# A nanobody against acetolactate synthase from Blattabacterium cuenoti

Target sequence: MKQKKFRIRVVGENDNRLLSRILIILNRKNLKILYIHGDMNIKNNLKNEHQYIIDLECFKEQLIQIKKLIEKLIGIICISYHHQPLLMKEPIKNI

Starting nanobody (VHH): QVQLQESGGGLVQAGGSLRLSCAASGNTSGLNFMGWYRQAPGKEREFVAAIVSDGTAVYADSVKGRFTISRDNAKNTVYLQMNSLKPEDTAVYYCASLNRPYWGQGTQVTVSS

Modelled complex:
Amino acid sequence: MKQKKFRIRVVGENDNRLLSRILIILNRKNLKILYIHGDMNIKNNLKNEHQYIIDLECFKEQLIQIKKLIEKLIGIICISYHHQPLLMKEPIKNI
Amino acid sequence: QVQLQESGGGLVQAGGSLRLSCAASGNTSGLNFMGWYRQAPGKEREFVAAIVSDGTAVYADSVKGRFTISRDNAKNTVYLQMNSLKPEDTAVYYCASLNRPYWGQGTQVTVSS
Repeated sequence: MKQKKFRIRVVGENDNRLLSRILIILNRKNLKILYIHGDMNIKNNLKNEHQYIIDLECFKEQLIQIKKLIEKLIGIICISYHHQPLLMKEPIKNI
Repeated sequence: QVQLQESGGGLVQAGGSLRLSCAASGNTSGLNFMGWYRQAPGKEREFVAAIVSDGTAVYADSVKGRFTISRDNAKNTVYLQMNSLKPEDTAVYYCASLNRPYWGQGTQVTVSS
């Protein structure tokens, strides 16, 4: 059992098509997507930056390939990841 | 300030089809990234599919080729066409906004063998 749960944090410039390009990369890979969340305004002095949180279950080699592909996209400011074994801690809200 | 309302769930035989709808109301500006999750009893919530306002879609591997997500931006509605349904697709299906954290109440889909 070599697959692990990872959280990828992607920060990019305000480009409405950046999300779509990230999703195209994810579509090409056989990945177990656990969670995707986007936040259009991270904070502060750099307006219009977009942050995306992508939780995956995959082999580390797949994660590295995905990271390399995403970081080459025009508009990416930074991308990082970490191993996070407790990604699905939030219960489903029924309201 | 956004309400998401799912509909279209029900009981269907294996191999059958259902179409789920998710209507958004309230302050719907900025709902650019919408999708579906599902949860079966005793199992973790599972990503199913998502769609960007420009029509770009992504799918869980388990539903590729069988499910199609689409949206009607004028109606603020997202659809999930589910074909070739299997008993393992049985779950409560939740509509969600993935760039603004809003969730629907869920609609039950039951696939009998």

The target site combines a helix bearing Leu19, Ser20, Leu23, Ile24 and Asn27 with a strand running from Ile33 to Asp39. The nanobody's CDR2 lies along the helix, while its CDR3 and framework meet the strand. Numbering is sequential along each chain and follows no antibody scheme. All structures and effects described here come from prediction and may not reflect real binding.

## p.Asp54Arg and p.Val58Pro

In CDR2, Asp54 hydrogen-bonds to target Ser20, and Val58 rests on target Leu23 and Asn27. Computed against the starting sequence, our first working design, the pair is strongly negative for binding. No reliable pose emerges. Arginine removes a hydrogen-bond acceptor and proline constrains the backbone, so either could be responsible.

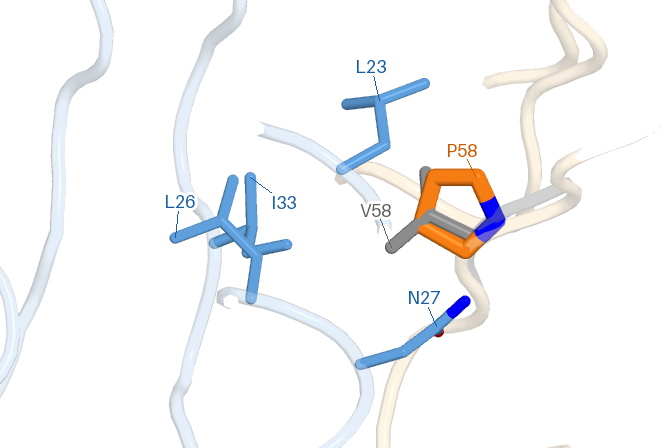
p.Val58Pro overlaid on the earlier pose, with the old side chain gray, the new one orange, and target Leu23, Leu26, Asn27 and Ile33 blue. In every panel, a dashed line is a polar contact in that particular model; only those that persist from model to model count as bonds in the text.

## p.Asn32Asp and p.Val58Tyr

Asn32, in CDR1, has no steady partner, while Val58 lies against the target helix. This design is predicted to bind far more weakly than the working design. Its placement is uncertain. Tyrosine may crowd the helix, though the added charge could also matter.

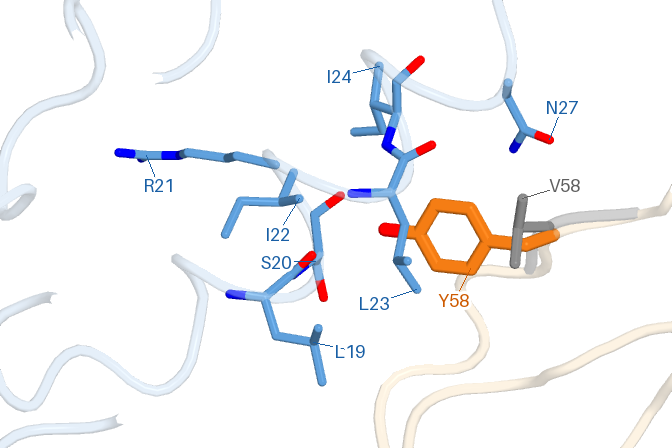
p.Val58Tyr overlaid on the earlier pose, beside target Leu19 through Ile24 and Asn27.

## p.Thr56Leu

Thr56, in CDR2, packs against target Ser20 and hydrogen-bonds to it. With leucine here, the modelled association is weaker. No dependable pose is found, perhaps because leucine both lacks the hydroxyl and branches farther from the backbone.

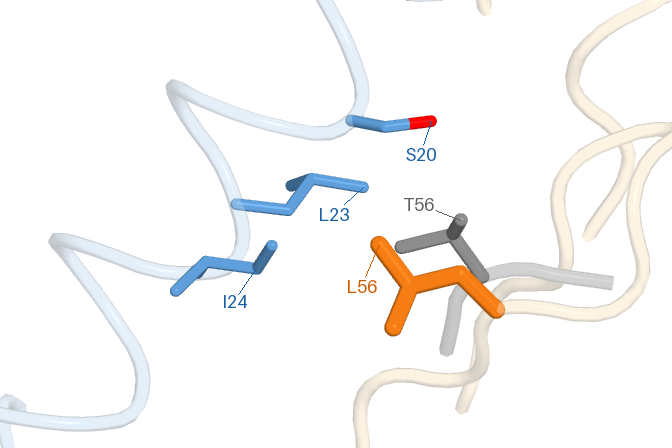
p.Thr56Leu beside target Ser20, Leu23 and Ile24.

## p.Leu98Ser

The backbone of Leu98, in CDR3, hydrogen-bonds to target His37 and Gly38. Once serine replaces it, predicted affinity is lower. Ser98 only grazes target Gly38 and Asp39, and binder Ala57 loses its bond to target Asn27. Leucine's side chain may help position the backbone.

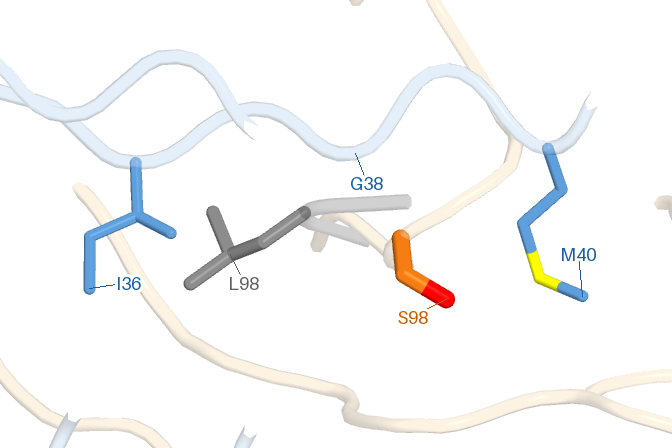
p.Leu98Ser beside target Ile36, Gly38 and Met40.

## p.Phe33Leu and p.Asn99Asp

Phe33, in CDR1, covers target Leu19, Leu23 and Ile36, and Asn99, in CDR3, touches target Gly38. Versus the working design, this pair is expected to bind about equally well, and it is not kept. Leu33 retains only target Leu19, but Asp99 reaches target Met40 and binder Asn32 bonds to target Asn16. Gains and losses may cancel.

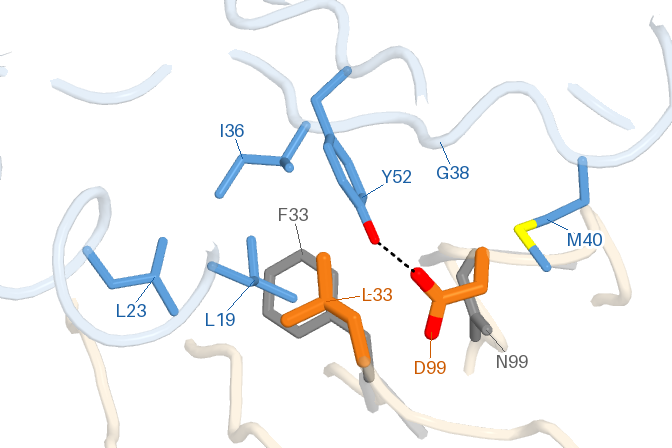
p.Phe33Leu and p.Asn99Asp with target Leu19, Leu23, Ile36, Gly38, Met40 and Tyr52.

## p.Leu98Ile

This swap puts an isomer in place of Leu98, whose backbone holds the target strand. The variant engages the target less strongly in the prediction. Ile98 keeps the bond to target Gly38 and packs on Ile36 and His37, but the His37 hydrogen bond disappears, as does that between binder Thr56 and target Ser20. Shape seems to matter beyond hydrophobicity.

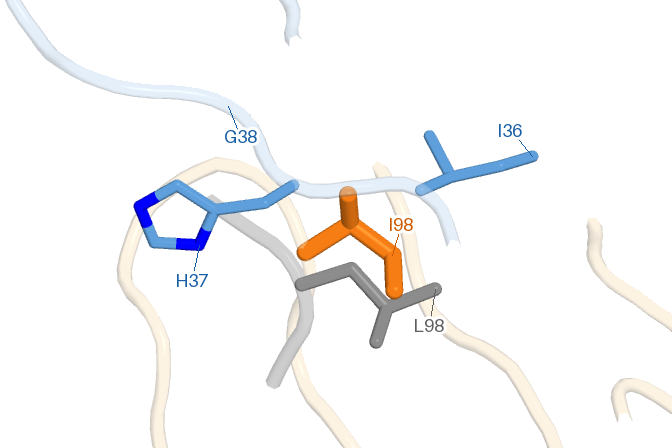
p.Leu98Ile beside target Ile36, His37 and Gly38.

## p.Phe33Val and p.Thr56Ile

Phe33 bridges the target's helix and strand, and Thr56 bonds to target Ser20. The computed effect of swapping both is strongly negative for binding. No credible pose remains. Valine may leave the hydrophobic patch poorly covered, but the swaps cannot be judged separately.

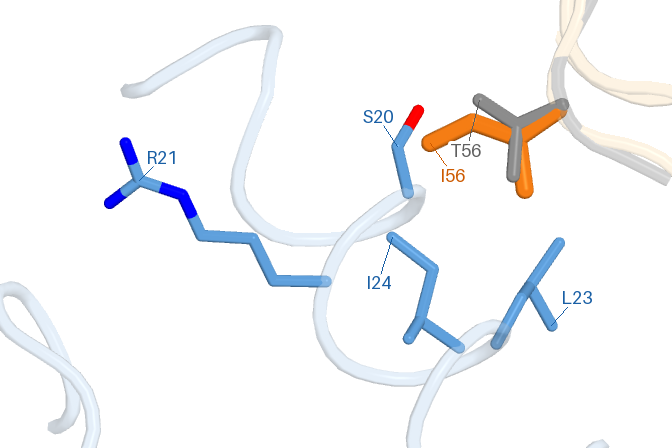
p.Thr56Ile overlaid on the earlier pose, beside target Ser20, Arg21, Leu23 and Ile24.

## p.Ser53Thr and p.Tyr59Arg

In CDR2, Ser53 has no steady contact, and the backbone of Tyr59 bonds to target Asn27. This binder is predicted to bind more strongly and becomes the working design. Thr53 hydrogen-bonds to target Asn16, while Arg59 merely brushes Asn27. The new bond is a plausible cause, although neither swap is tested alone.

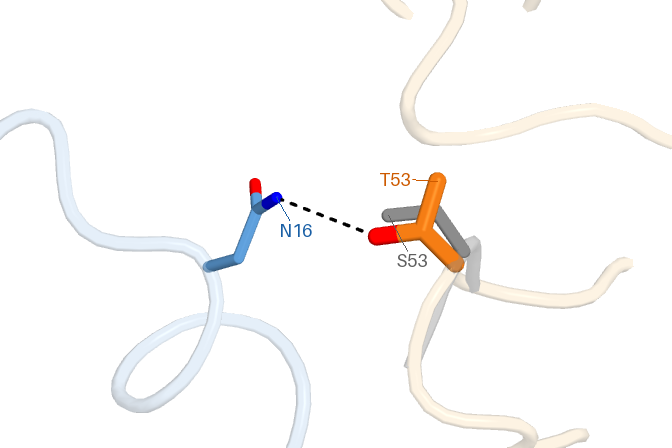
p.Ser53Thr beside target Asn16.

## p.Phe33Ile and p.Ser97His

Phe33 sits on the target's hydrophobic patch, and Ser97, in CDR3, grazes target His37. In this variant, the modelled association is weaker than in the working design. Ile33 of the binder touches only target Leu19, and His97 finds no steady partner. New contacts with target Met40 and Glu90 apparently fail to compensate.

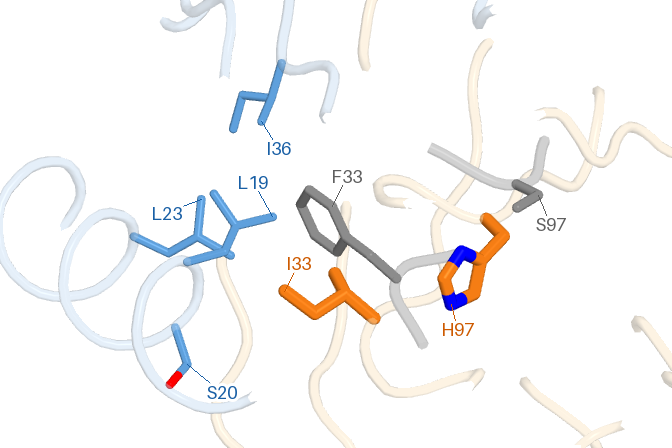
p.Phe33Ile and p.Ser97His with target Leu19, Ser20, Leu23 and Ile36.

## p.Val52Ala and p.Leu98Met

Val52, in CDR2, packs on target Leu19, and Leu98 pairs backbones with target Gly38. With both swaps in place, expected affinity is lower. Met98 keeps that pairing and touches target Ile36, but Ala52 only skims target Ser20 and Leu23, and binder Ala57 loses its bond to target Asn27. Looser packing against the helix may contribute.

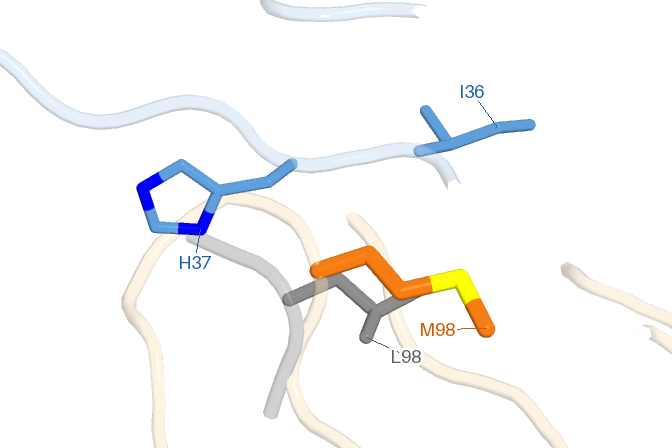
p.Leu98Met beside target Ile36 and His37.

## p.Phe33Ile and p.Thr56Val

Phe33 covers target Leu19, Leu23 and Ile36, while Thr56 bonds to target Ser20 and now also touches Leu23. Versus the working design, the pair is predicted to bind far worse. The pose is unresolved. Valine keeps threonine's shape without its hydroxyl, a loss that may compound reduced packing at position 33.

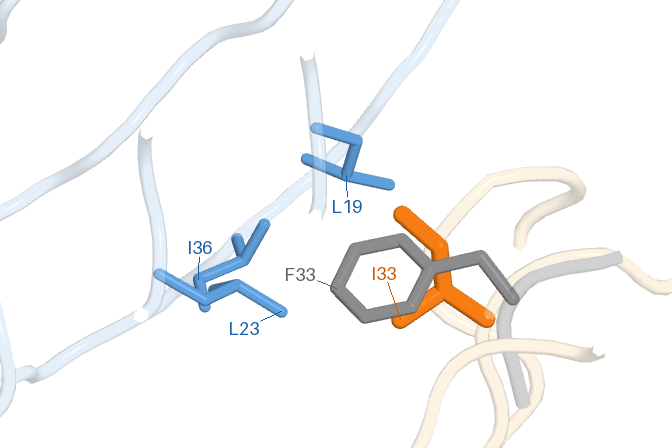
p.Phe33Ile beside target Leu19, Leu23 and Ile36.

## p.Asn32Phe and p.Thr56Ile

Asn32 now rests on target Asn16, and Thr56 holds target Ser20 and Leu23. This variant engages the target more strongly in the model and becomes the working design. Phe32 spreads over target Asn14, Asp15, Asn16 and Leu19. Ile56 gives up the hydrogen bond but extends its packing to target Ile24. Added nonpolar contact probably outweighs the lost bond. Since p.Thr56Ile fared badly alongside p.Phe33Val, its context evidently matters.

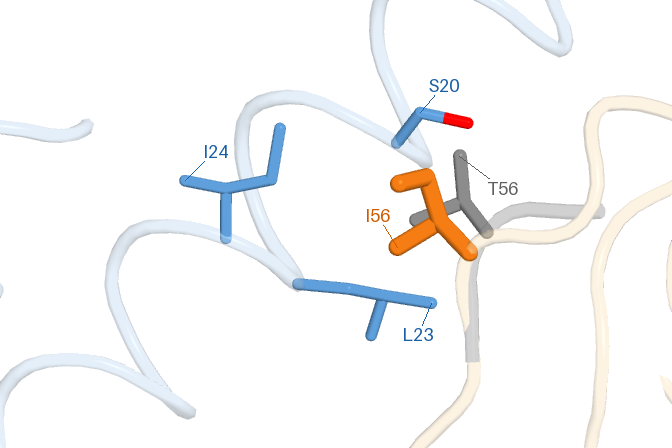
p.Thr56Ile beside target Ser20, Leu23 and Ile24.

## p.Val52Gly

Val52 presses against target Leu19. Computed against the working design, glycine here is strongly negative for binding. No trustworthy pose survives. Removing the side chain probably leaves a gap and loosens CDR2, consistent with the earlier design containing alanine.

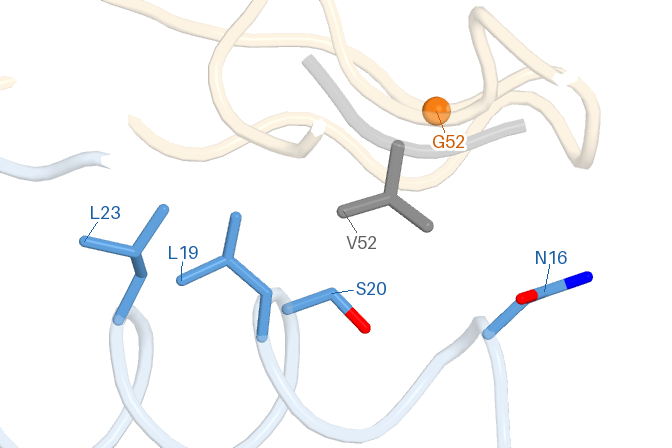
p.Val52Gly beside target Asn16, Leu19, Ser20 and Leu23.

## p.Phe33Gly

Phe33 now contacts target Leu19, Leu23, Ile36 and Tyr52. With glycine in its place, the binder is predicted to bind more strongly, and it becomes the working design. Gly33 has no steady contact, but neighboring Phe32 moves from target Asp15, Asn16 and Leu19 onto Gly38 and Tyr52. Binder Phe47 also gains target Leu34. Glycine may give Phe32 the room or flexibility to settle there, an option unavailable when position 33 was shortened beside Asn32.

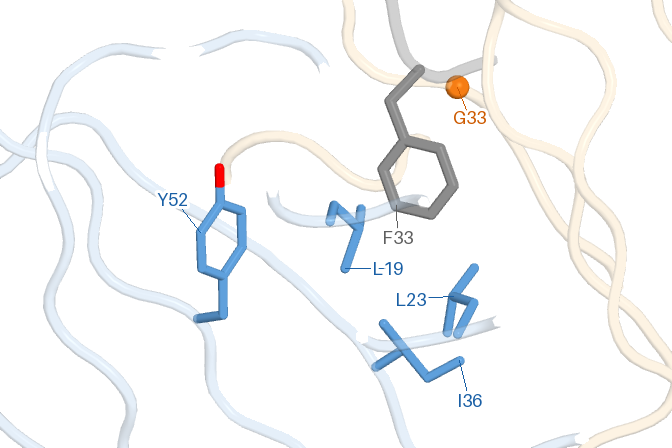
p.Phe33Gly with target Leu19, Leu23, Ile36 and Tyr52.

## p.Asn99Ile

Asn99 makes only glancing contact with target Gly38. In the isoleucine variant, the predicted association is weaker. Ile99 packs on target Gly38 and His50, while binder Phe32 leaves target Gly38 and Tyr52 for Asn16, and binder Leu98 loses target Ile36. Isoleucine appears to compete with the ring for the same surface.

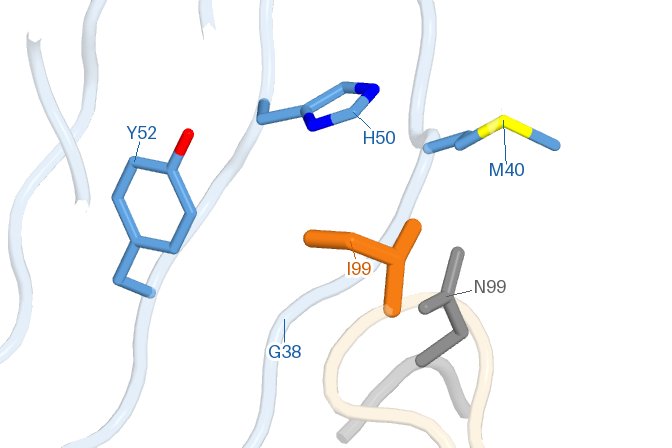
p.Asn99Ile beside target Gly38, Met40, His50 and Tyr52.

## p.Gly30Ser

Gly30, in CDR1, has no steady partner. Once serine is in the sequence, expected affinity is essentially unchanged, and the working design stays. Ser30 likewise makes no lasting contact, which probably explains the tolerance. A new hydrogen bond between binder Lys64 and target Asn30 brings no evident benefit.

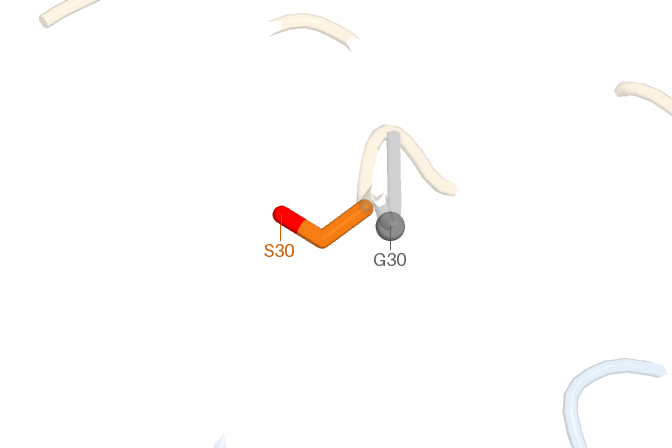
Close-up of p.Gly30Ser, with no target residue near enough to draw.

## The final design

The best design carries p.Asn32Phe, p.Phe33Gly, p.Ser53Thr, p.Thr56Ile and p.Tyr59Arg. It is predicted to bind far better than the starting nanobody, with moderate confidence in the modelled interface.

Final sequence: QVQLQESGGGLVQAGGSLRLSCAASGNTSGLFGMGWYRQAPGKEREFVAAIVTDGIAVRADSVKGRFTISRDNAKNTVYLQMNSLKPEDTAVYYCASLNRPYWGQGTQVTVSS

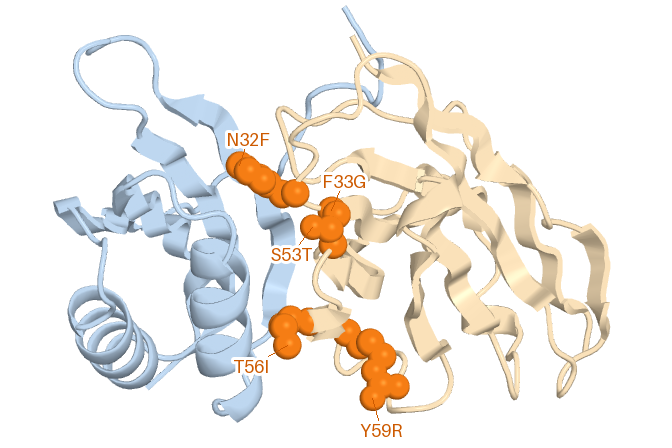
The final complex, with the target pale blue, the binder pale orange, and side chains that differ from the start as orange spheres.

## What this target wants

Along the target helix, the predictions favor compact, branched hydrophobic side chains: binder Val52 on Leu19, Ile56 on Ser20 and Ile24, and Val58 on Leu23 and Asn27. Polar anchors accompany them, from binder Asp54 to target Ser20 and from the Ala57 backbone to target Asn27. Ile56 and the Thr53–Arg59 pair are supported only in combination.

Along the strand, they favor an aromatic ring at binder position 32 against target Gly38, His50 and Tyr52, with glycine beside it at 33. Leucine is preferred at 98, where it packs on target Ile36 and, like binder Arg100, pairs backbones with Gly38. Framework Tyr37 and Phe47 cover target Ile33 through Ile36, framework Arg45, Tyr94 and Trp103 gather around target Ile92, and binder Glu44 forms a salt bridge with target Lys5, though none of these framework residues was varied.

The predictions argue against shrinking binder Val52, replacing Leu98, placing leucine at 56, or crowding Phe32 with isoleucine at 99. Valine or isoleucine at 33, proline or tyrosine at 58, and arginine at 54 are also suspect, although each appears only alongside another swap.